# Side-chain substitutions at a minibinder interface with DarP

## The starting interface

The starting design is a 64-residue minibinder that rests its first and third helices against a helical stretch of DarP, the dual-action ribosomal maturation protein of Pseudomonadota. All structures and binding outcomes described here are computational predictions, not measurements.

Target sequence: MARRSRMKIRRAPEPNEGHGGESSPDLGPSKSELKRQSLALQKLGVAVSELPPSRRKAIDMPEDLREAIEAYARITAHGARKRQMQYLGKLIRGIDPTPLKEAVEAFAAGRAVESARLHEVERWRDRLIHEDDALTEWLDSYPGSDVQHLRSLIRQARKDHAGQDPEQRQPKSFRDLFAFLRSILEASR

Starting design: MSKEIKQEIYILILAIADNGGNKEKGERFIKKLVKVLKENGLYDEESKIIIKALKKYVEKAAKQ

The predicted pose of the binder on its target:
Amino acid sequence: MARRSRMKIRRAPEPNEGHGGESSPDLGPSKSELKRQSLALQKLGVAVSELPPSRRKAIDMPEDLREAIEAYARITAHGARKRQMQYLGKLIRGIDPTPLKEAVEAFAAGRAVESARLHEVERWRDRLIHEDDALTEWLDSYPGSDVQHLRSLIRQARKDHAGQDPEQRQPKSFRDLFAFLRSILEASR
Amino acid sequence: MSKEIKQEIYILILAIADNGGNKEKGERFIKKLVKVLKENGLYDEESKIIIKALKKYVEKAAKQ
Repeated sequence: MARRSRMKIRRAPEPNEGHGGESSPDLGPSKSELKRQSLALQKLGVAVSELPPSRRKAIDMPEDLREAIEAYARITAHGARKRQMQYLGKLIRGIDPTPLKEAVEAFAAGRAVESARLHEVERWRDRLIHEDDALTEWLDSYPGSDVQHLRSLIRQARKDHAGQDPEQRQPKSFRDLFAFLRSILEASR
Repeated sequence: MSKEIKQEIYILILAIADNGGNKEKGERFIKKLVKVLKENGLYDEESKIIIKALKKYVEKAAKQ
């Protein structure tokens, strides 16, 4: 039992047309589909547990599910994590999962956009270090920039790049230029 | 993943973020992003979550 999986015939998210015998409209999803749905709910519970605490607290969910998710976040033993993951799936099956899905999706999109924003800053820094015309393009895009300060940062970063040991930590000048560019890009949004 | 492909993916994500209020543009950029991910074997479960979230962002932004 199967108890919940054994009830798969009584759950009919989509009718199975053409099946006689039990021409009841409860012709539900296949056994394989029920397994996929259960795993998806378990993965959803895990994904919620991996959200920052403030994001988890904002989700509308029953208190028993909230406690189970917080407990999962504290479990380190593989067998206990697997059992708790299955329990999360069971609890989520009994509710509307939409608020959980929306929170996970919103966080994933925010992370993806933030990663792309950081890449944009890195690309500008690299172009300013390596390309002579990059400063002109930057100033065309961000004309309010402190040009004198930016030129000084570029000069130091180019100097440190020329002497850089590839195995060494990134120079402070690279981080300073990055921070300057990031500040202006963030302000322009 | 190559530097060129990574850059193309990030540019498309920014285009979606900056143009999500124009539903037609946002959907076009999402379709292109999905194509790039599929062509490079990167359309996995994590990517699908991000794509679904970006589609929802575009729909919400278009409604204002």

On binder helix 1, Y10, I13, L14 and A17 cover the target surface from A112 to E120. Beside them, Q7 lies against target R123 and D18 forms a salt bridge with target R117. On binder helix 3, I50 meets target A108 and A112, while K52 and A53 contact target E105. Each round alters the best design so far and is compared with it.

## Charged contacts on helices 1 and 3

Round 1 makes the substitutions D18->G/A53->I, replacing the partner of target R117 and a small side chain against target E105. The variant is a far poorer predicted binder, and the starting design is retained. No reliable complex is obtained. Glycine may destabilize helix 1 and isoleucine may crowd the target, but this round cannot separate the two effects.

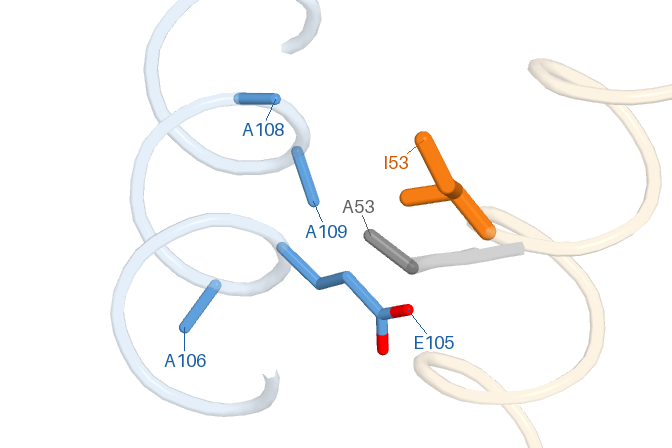
A53->I is shown with target E105, A106, A108 and A109, with the old side chain in gray, the new one in orange and target residues in blue. Here and below, any dashes link polar atoms that lie close in one sampled model; some don't hold up in repeat predictions, and the text doesn't count them.

Round 2 tests K6->N/K52->D. Binder K6 only grazes target H119, whereas K52 lies along target E105 and forms a salt bridge with it. Predicted binding is reduced, and the pair is discarded. N6 has no persistent contact, and D52 places a negative charge near target E105. Exchanging attraction for repulsion is the likely cause, although a contribution from position 6 cannot be excluded.

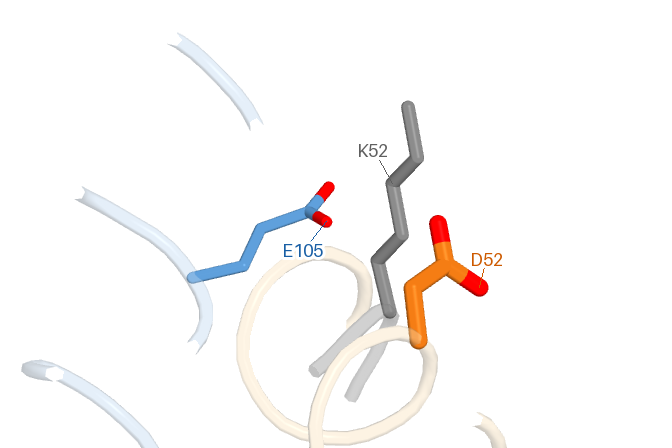
K52->D is shown with target E105.

Round 3 introduces Q7->D at the glutamine resting against target R123. The substitution is predicted to be beneficial and becomes part of the best design so far. D7 forms a salt bridge with target R123 and a hydrogen bond to target H119, and binder K6 now settles against that histidine too. A carboxylate probably complements this basic patch better than a neutral amide does.

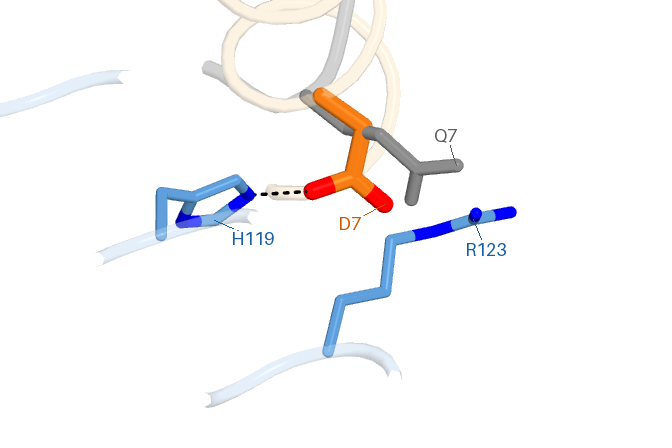
Q7->D is shown with target H119 and R123.

In round 4, K60->R changes a helix 3 lysine that has no stable contact with DarP. Predicted binding is essentially unchanged, so lysine stays. The arginine also fails to engage the target, as is reasonable for a conservative change outside the interface.

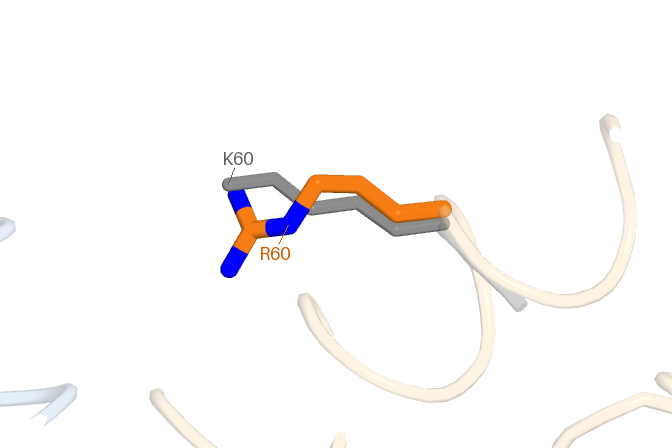
K60->R is shown with no target residue near enough to be drawn.

Round 5 uses D18->E to lengthen the acidic side chain paired with target R117. The change is predicted to be neutral and is not adopted. E18 does not maintain the salt bridge or any other target contact. This suggests that the bridge contributes little, and that its loss alone is unlikely to explain round 1.

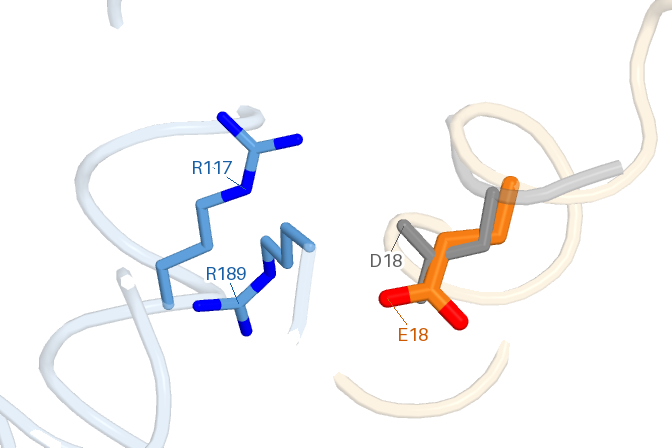
D18->E is shown with target R117 and R189.

## The nonpolar centre

Round 6 applies Y10->D/I13->A. Binder Y10 covers target S115, A116 and H119, and I13 sits on target A112, V113 and A116. The variant is expected to be a much weaker binder and is dropped. It cannot be placed on the target with confidence. Both substitutions remove nonpolar bulk around target A116, and one adds a charge that is costly to bury, so either or both could be responsible.

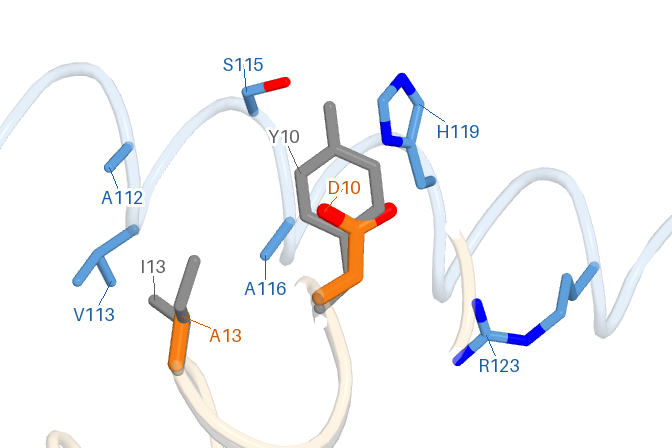
Y10->D/I13->A is shown with target A112, V113, S115, A116, H119 and R123.

In round 7, I50->V trims one carbon from the side chain facing target A108 and A112. The variant scores about level with the best design so far, which keeps isoleucine. V50 reaches the same alanines, and the binder shifts on the target, perhaps making up for the shorter side chain.

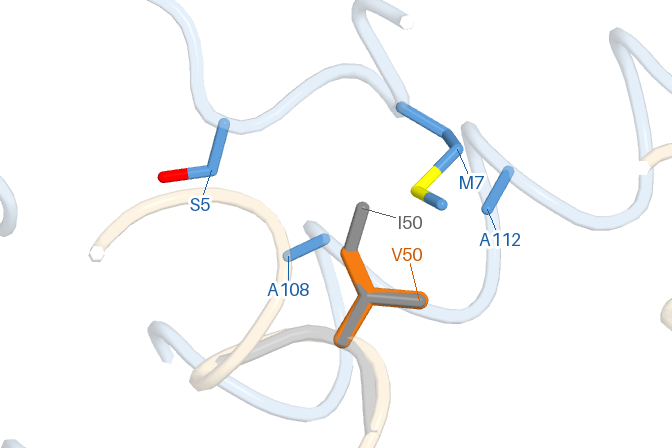
I50->V is shown with target S5, M7, A108 and A112, with the earlier binder superposed on the new pose.

Round 8 examines L14->F, at a leucine lying against target A116, R117 and E120. This substitution is predicted to be deleterious, and leucine is retained. F14 touches the same residues, but binder I11 gains contact with target R123 while binder I50 loses contact with target A108. The larger, rigid ring may tilt the binder at the expense of helix 3.

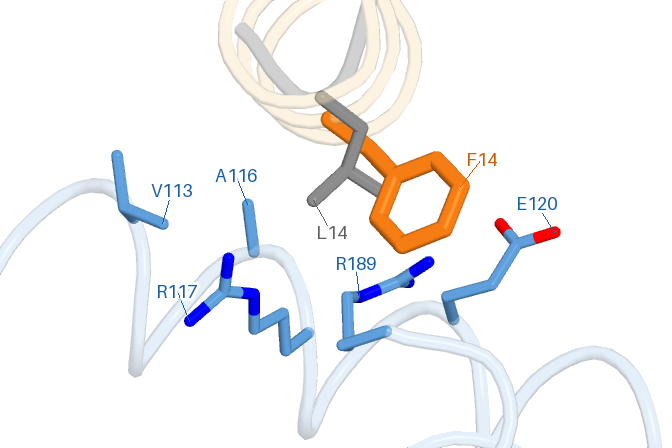
L14->F is shown with target V113, A116, R117, E120 and R189.

## Helix 3 and the interface margins

Round 9 combines K52->R/A53->G. In the best design so far, K52 forms a salt bridge with target E105, and A53 rests on target E105 and A109. Predicted binding is greatly improved, and both substitutions are carried forward alongside D7. R52 preserves the packing and salt bridge at target E105, while G53 only brushes the alanine's former partners. Binder L54 now reaches target A109, and binder K56 forms a salt bridge with target E102. Removing a methyl group may let helix 3 seat more closely, and arginine may hold the glutamate better, but neither substitution is tested alone.

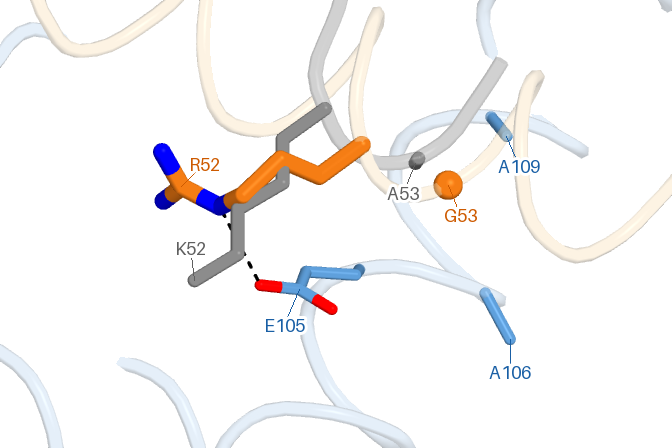
K52->R/A53->G is shown with target E105, A106 and A109.

Round 10 makes I49->T/K56->R, altering an isoleucine against target E105 and the lysine paired with target E102. Together they are predicted to be neutral, and neither is kept. T49 still contacts target E105, and R56 lies along target E102 while bridging to both glutamates. The added pairing brings no evident gain, possibly because binder R52 already serves target E105.

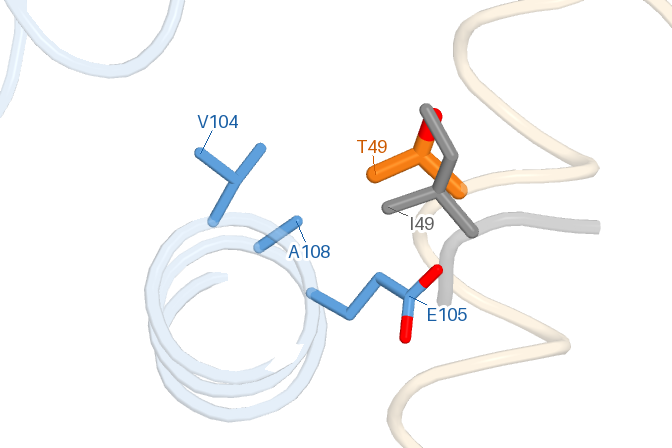
I49->T is shown with target V104, E105 and A108.

Round 11 tests L14->Y/E45->F. Binder L14 contacts target A116, R117 and E120, whereas E45 has no regular partner on DarP. The variant scores far below the best design so far and is set aside. No dependable binding orientation emerges. Poor accommodation of a ring at position 14 would agree with round 8, although F45 may also contribute.

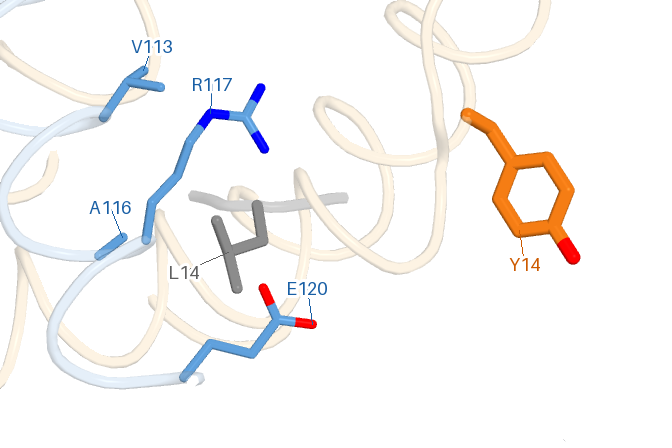
L14->Y is shown with target V113, A116, R117 and E120, with the variant superposed on the earlier design's pose.

In round 12, I11->D/E46->P replaces an isoleucine that skims target R123 and a glutamate with no lasting target contact. Predicted binding is about the same, and the pair is not adopted. D11 forms a salt bridge with target R123, while P46 stays out of the interface. Because binder D7 already engages that arginine, another carboxylate may add little.

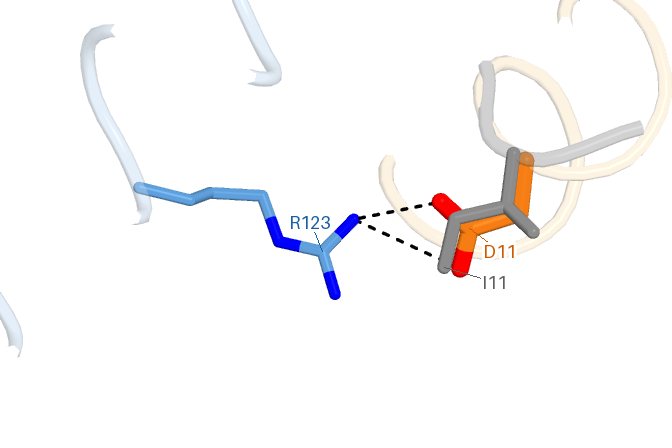
I11->D is shown with target R123.

Round 13 isolates I49->T, at the isoleucine contacting target E105. The variant is neither a better nor a poorer predicted binder, so I49 remains. T49 touches target V104 as well as E105. This position appears to accept either of these branched side chains, whether polar or nonpolar.

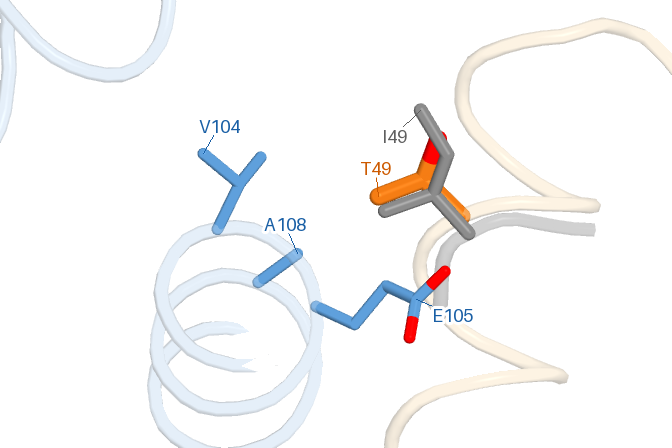
The single substitution I49->T is shown with target V104, E105 and A108.

Round 14 introduces E45->M at a glutamate that makes no consistent contact with DarP. The substitution is predicted to be neutral and is not carried forward. M45 makes only glancing contact with target K43, probably too little to matter.

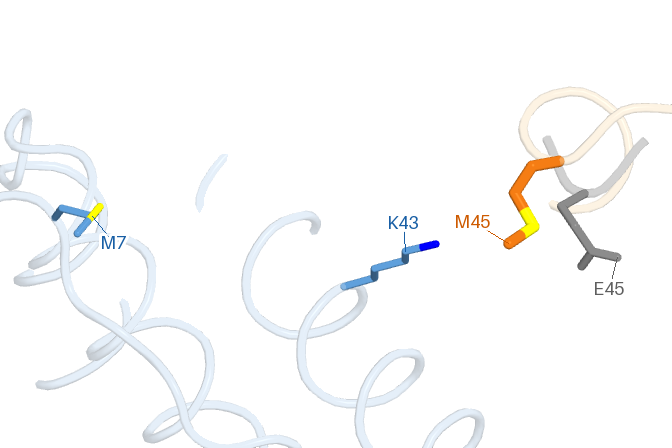
E45->M is shown with target M7 and K43.

## Positions facing target A109 and A116

Round 15 applies I49->K/G53->L. Binder I49 rests against target E105, and G53 lightly touches target E105 and A109. Predicted binding is sharply reduced, and the variant is discarded. The complex is too uncertain for contacts to be assigned. As in round 1, a bulky residue at position 53 may hold helix 3 away from the target, though both rounds include a second substitution.

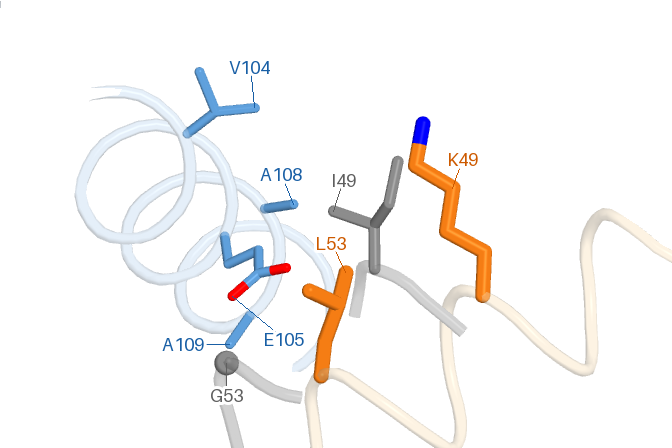
I49->K/G53->L is shown with target V104, E105, A108 and A109.

Round 16 makes Y10->S/L54->E, changing the tyrosine over target S115, A116 and H119 and the leucine on target A109. The pair is predicted to be strongly deleterious and is not kept. The binder has no well-defined placement. Serine lacks the ring's broad surface, and glutamate would bring a charge against a methyl group, so both are plausible causes.

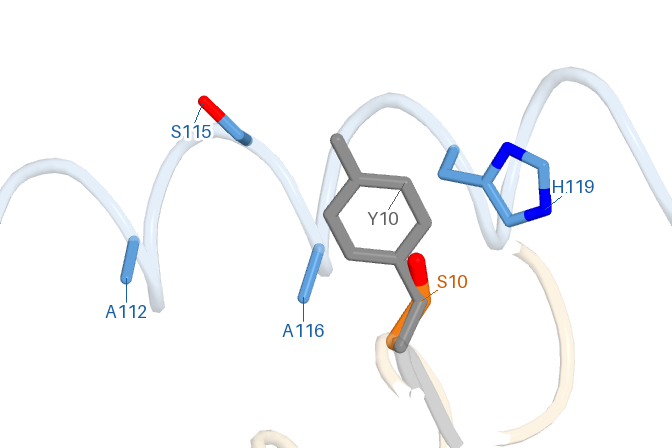
Y10->S is shown with target A112, S115, A116 and H119, with the variant superposed on the earlier design's pose.

## The interface as a whole

The best design overall comes from round 9 and carries Q7->D/K52->R/A53->G. It is expected to be a much stronger binder than the starting design, and its interface is modelled with confidence.

Final design: MSKEIKDEIYILILAIADNGGNKEKGERFIKKLVKVLKENGLYDEESKIIIRGLKKYVEKAAKQ

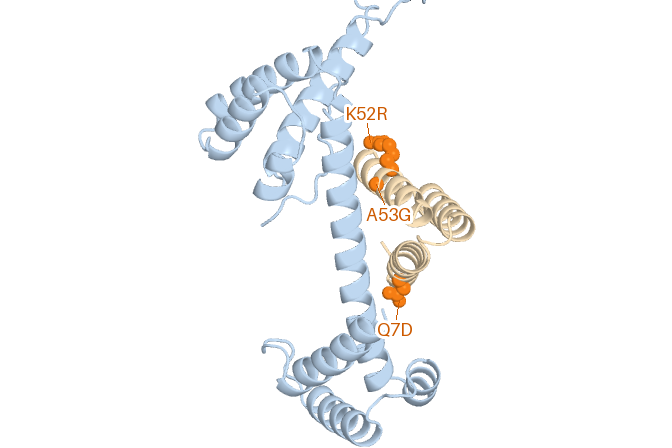
The final complex is shown with the target in pale blue, the binder in pale orange and side chains that differ from the start as orange spheres.

The predictions favor a nonpolar centre flanked by complementary charges. Binder Y10, I13, L14 and A17 cover the region around target V113 and A116, while I50 and L54 cover target A108, A109 and A112. Substantial, largely nonpolar side chains appear preferable to small or acidic ones at binder positions 10, 13 and 54, although that evidence comes from paired substitutions. Position 14 favors leucine over an aromatic ring, and position 50 accepts isoleucine or valine.

At one end, the predictions favor aspartate at binder position 7, facing target H119 and R123. At the other, they favor basic residues at binder positions 52 and 56, facing target E105 and E102, with R52 and G53 the best combination tested. Further salt bridges to already paired target residues, and changes outside the interface, offer little predicted benefit. An acid at binder position 52 and a bulky side chain at position 53 occur only in poorer predicted binders and are best avoided.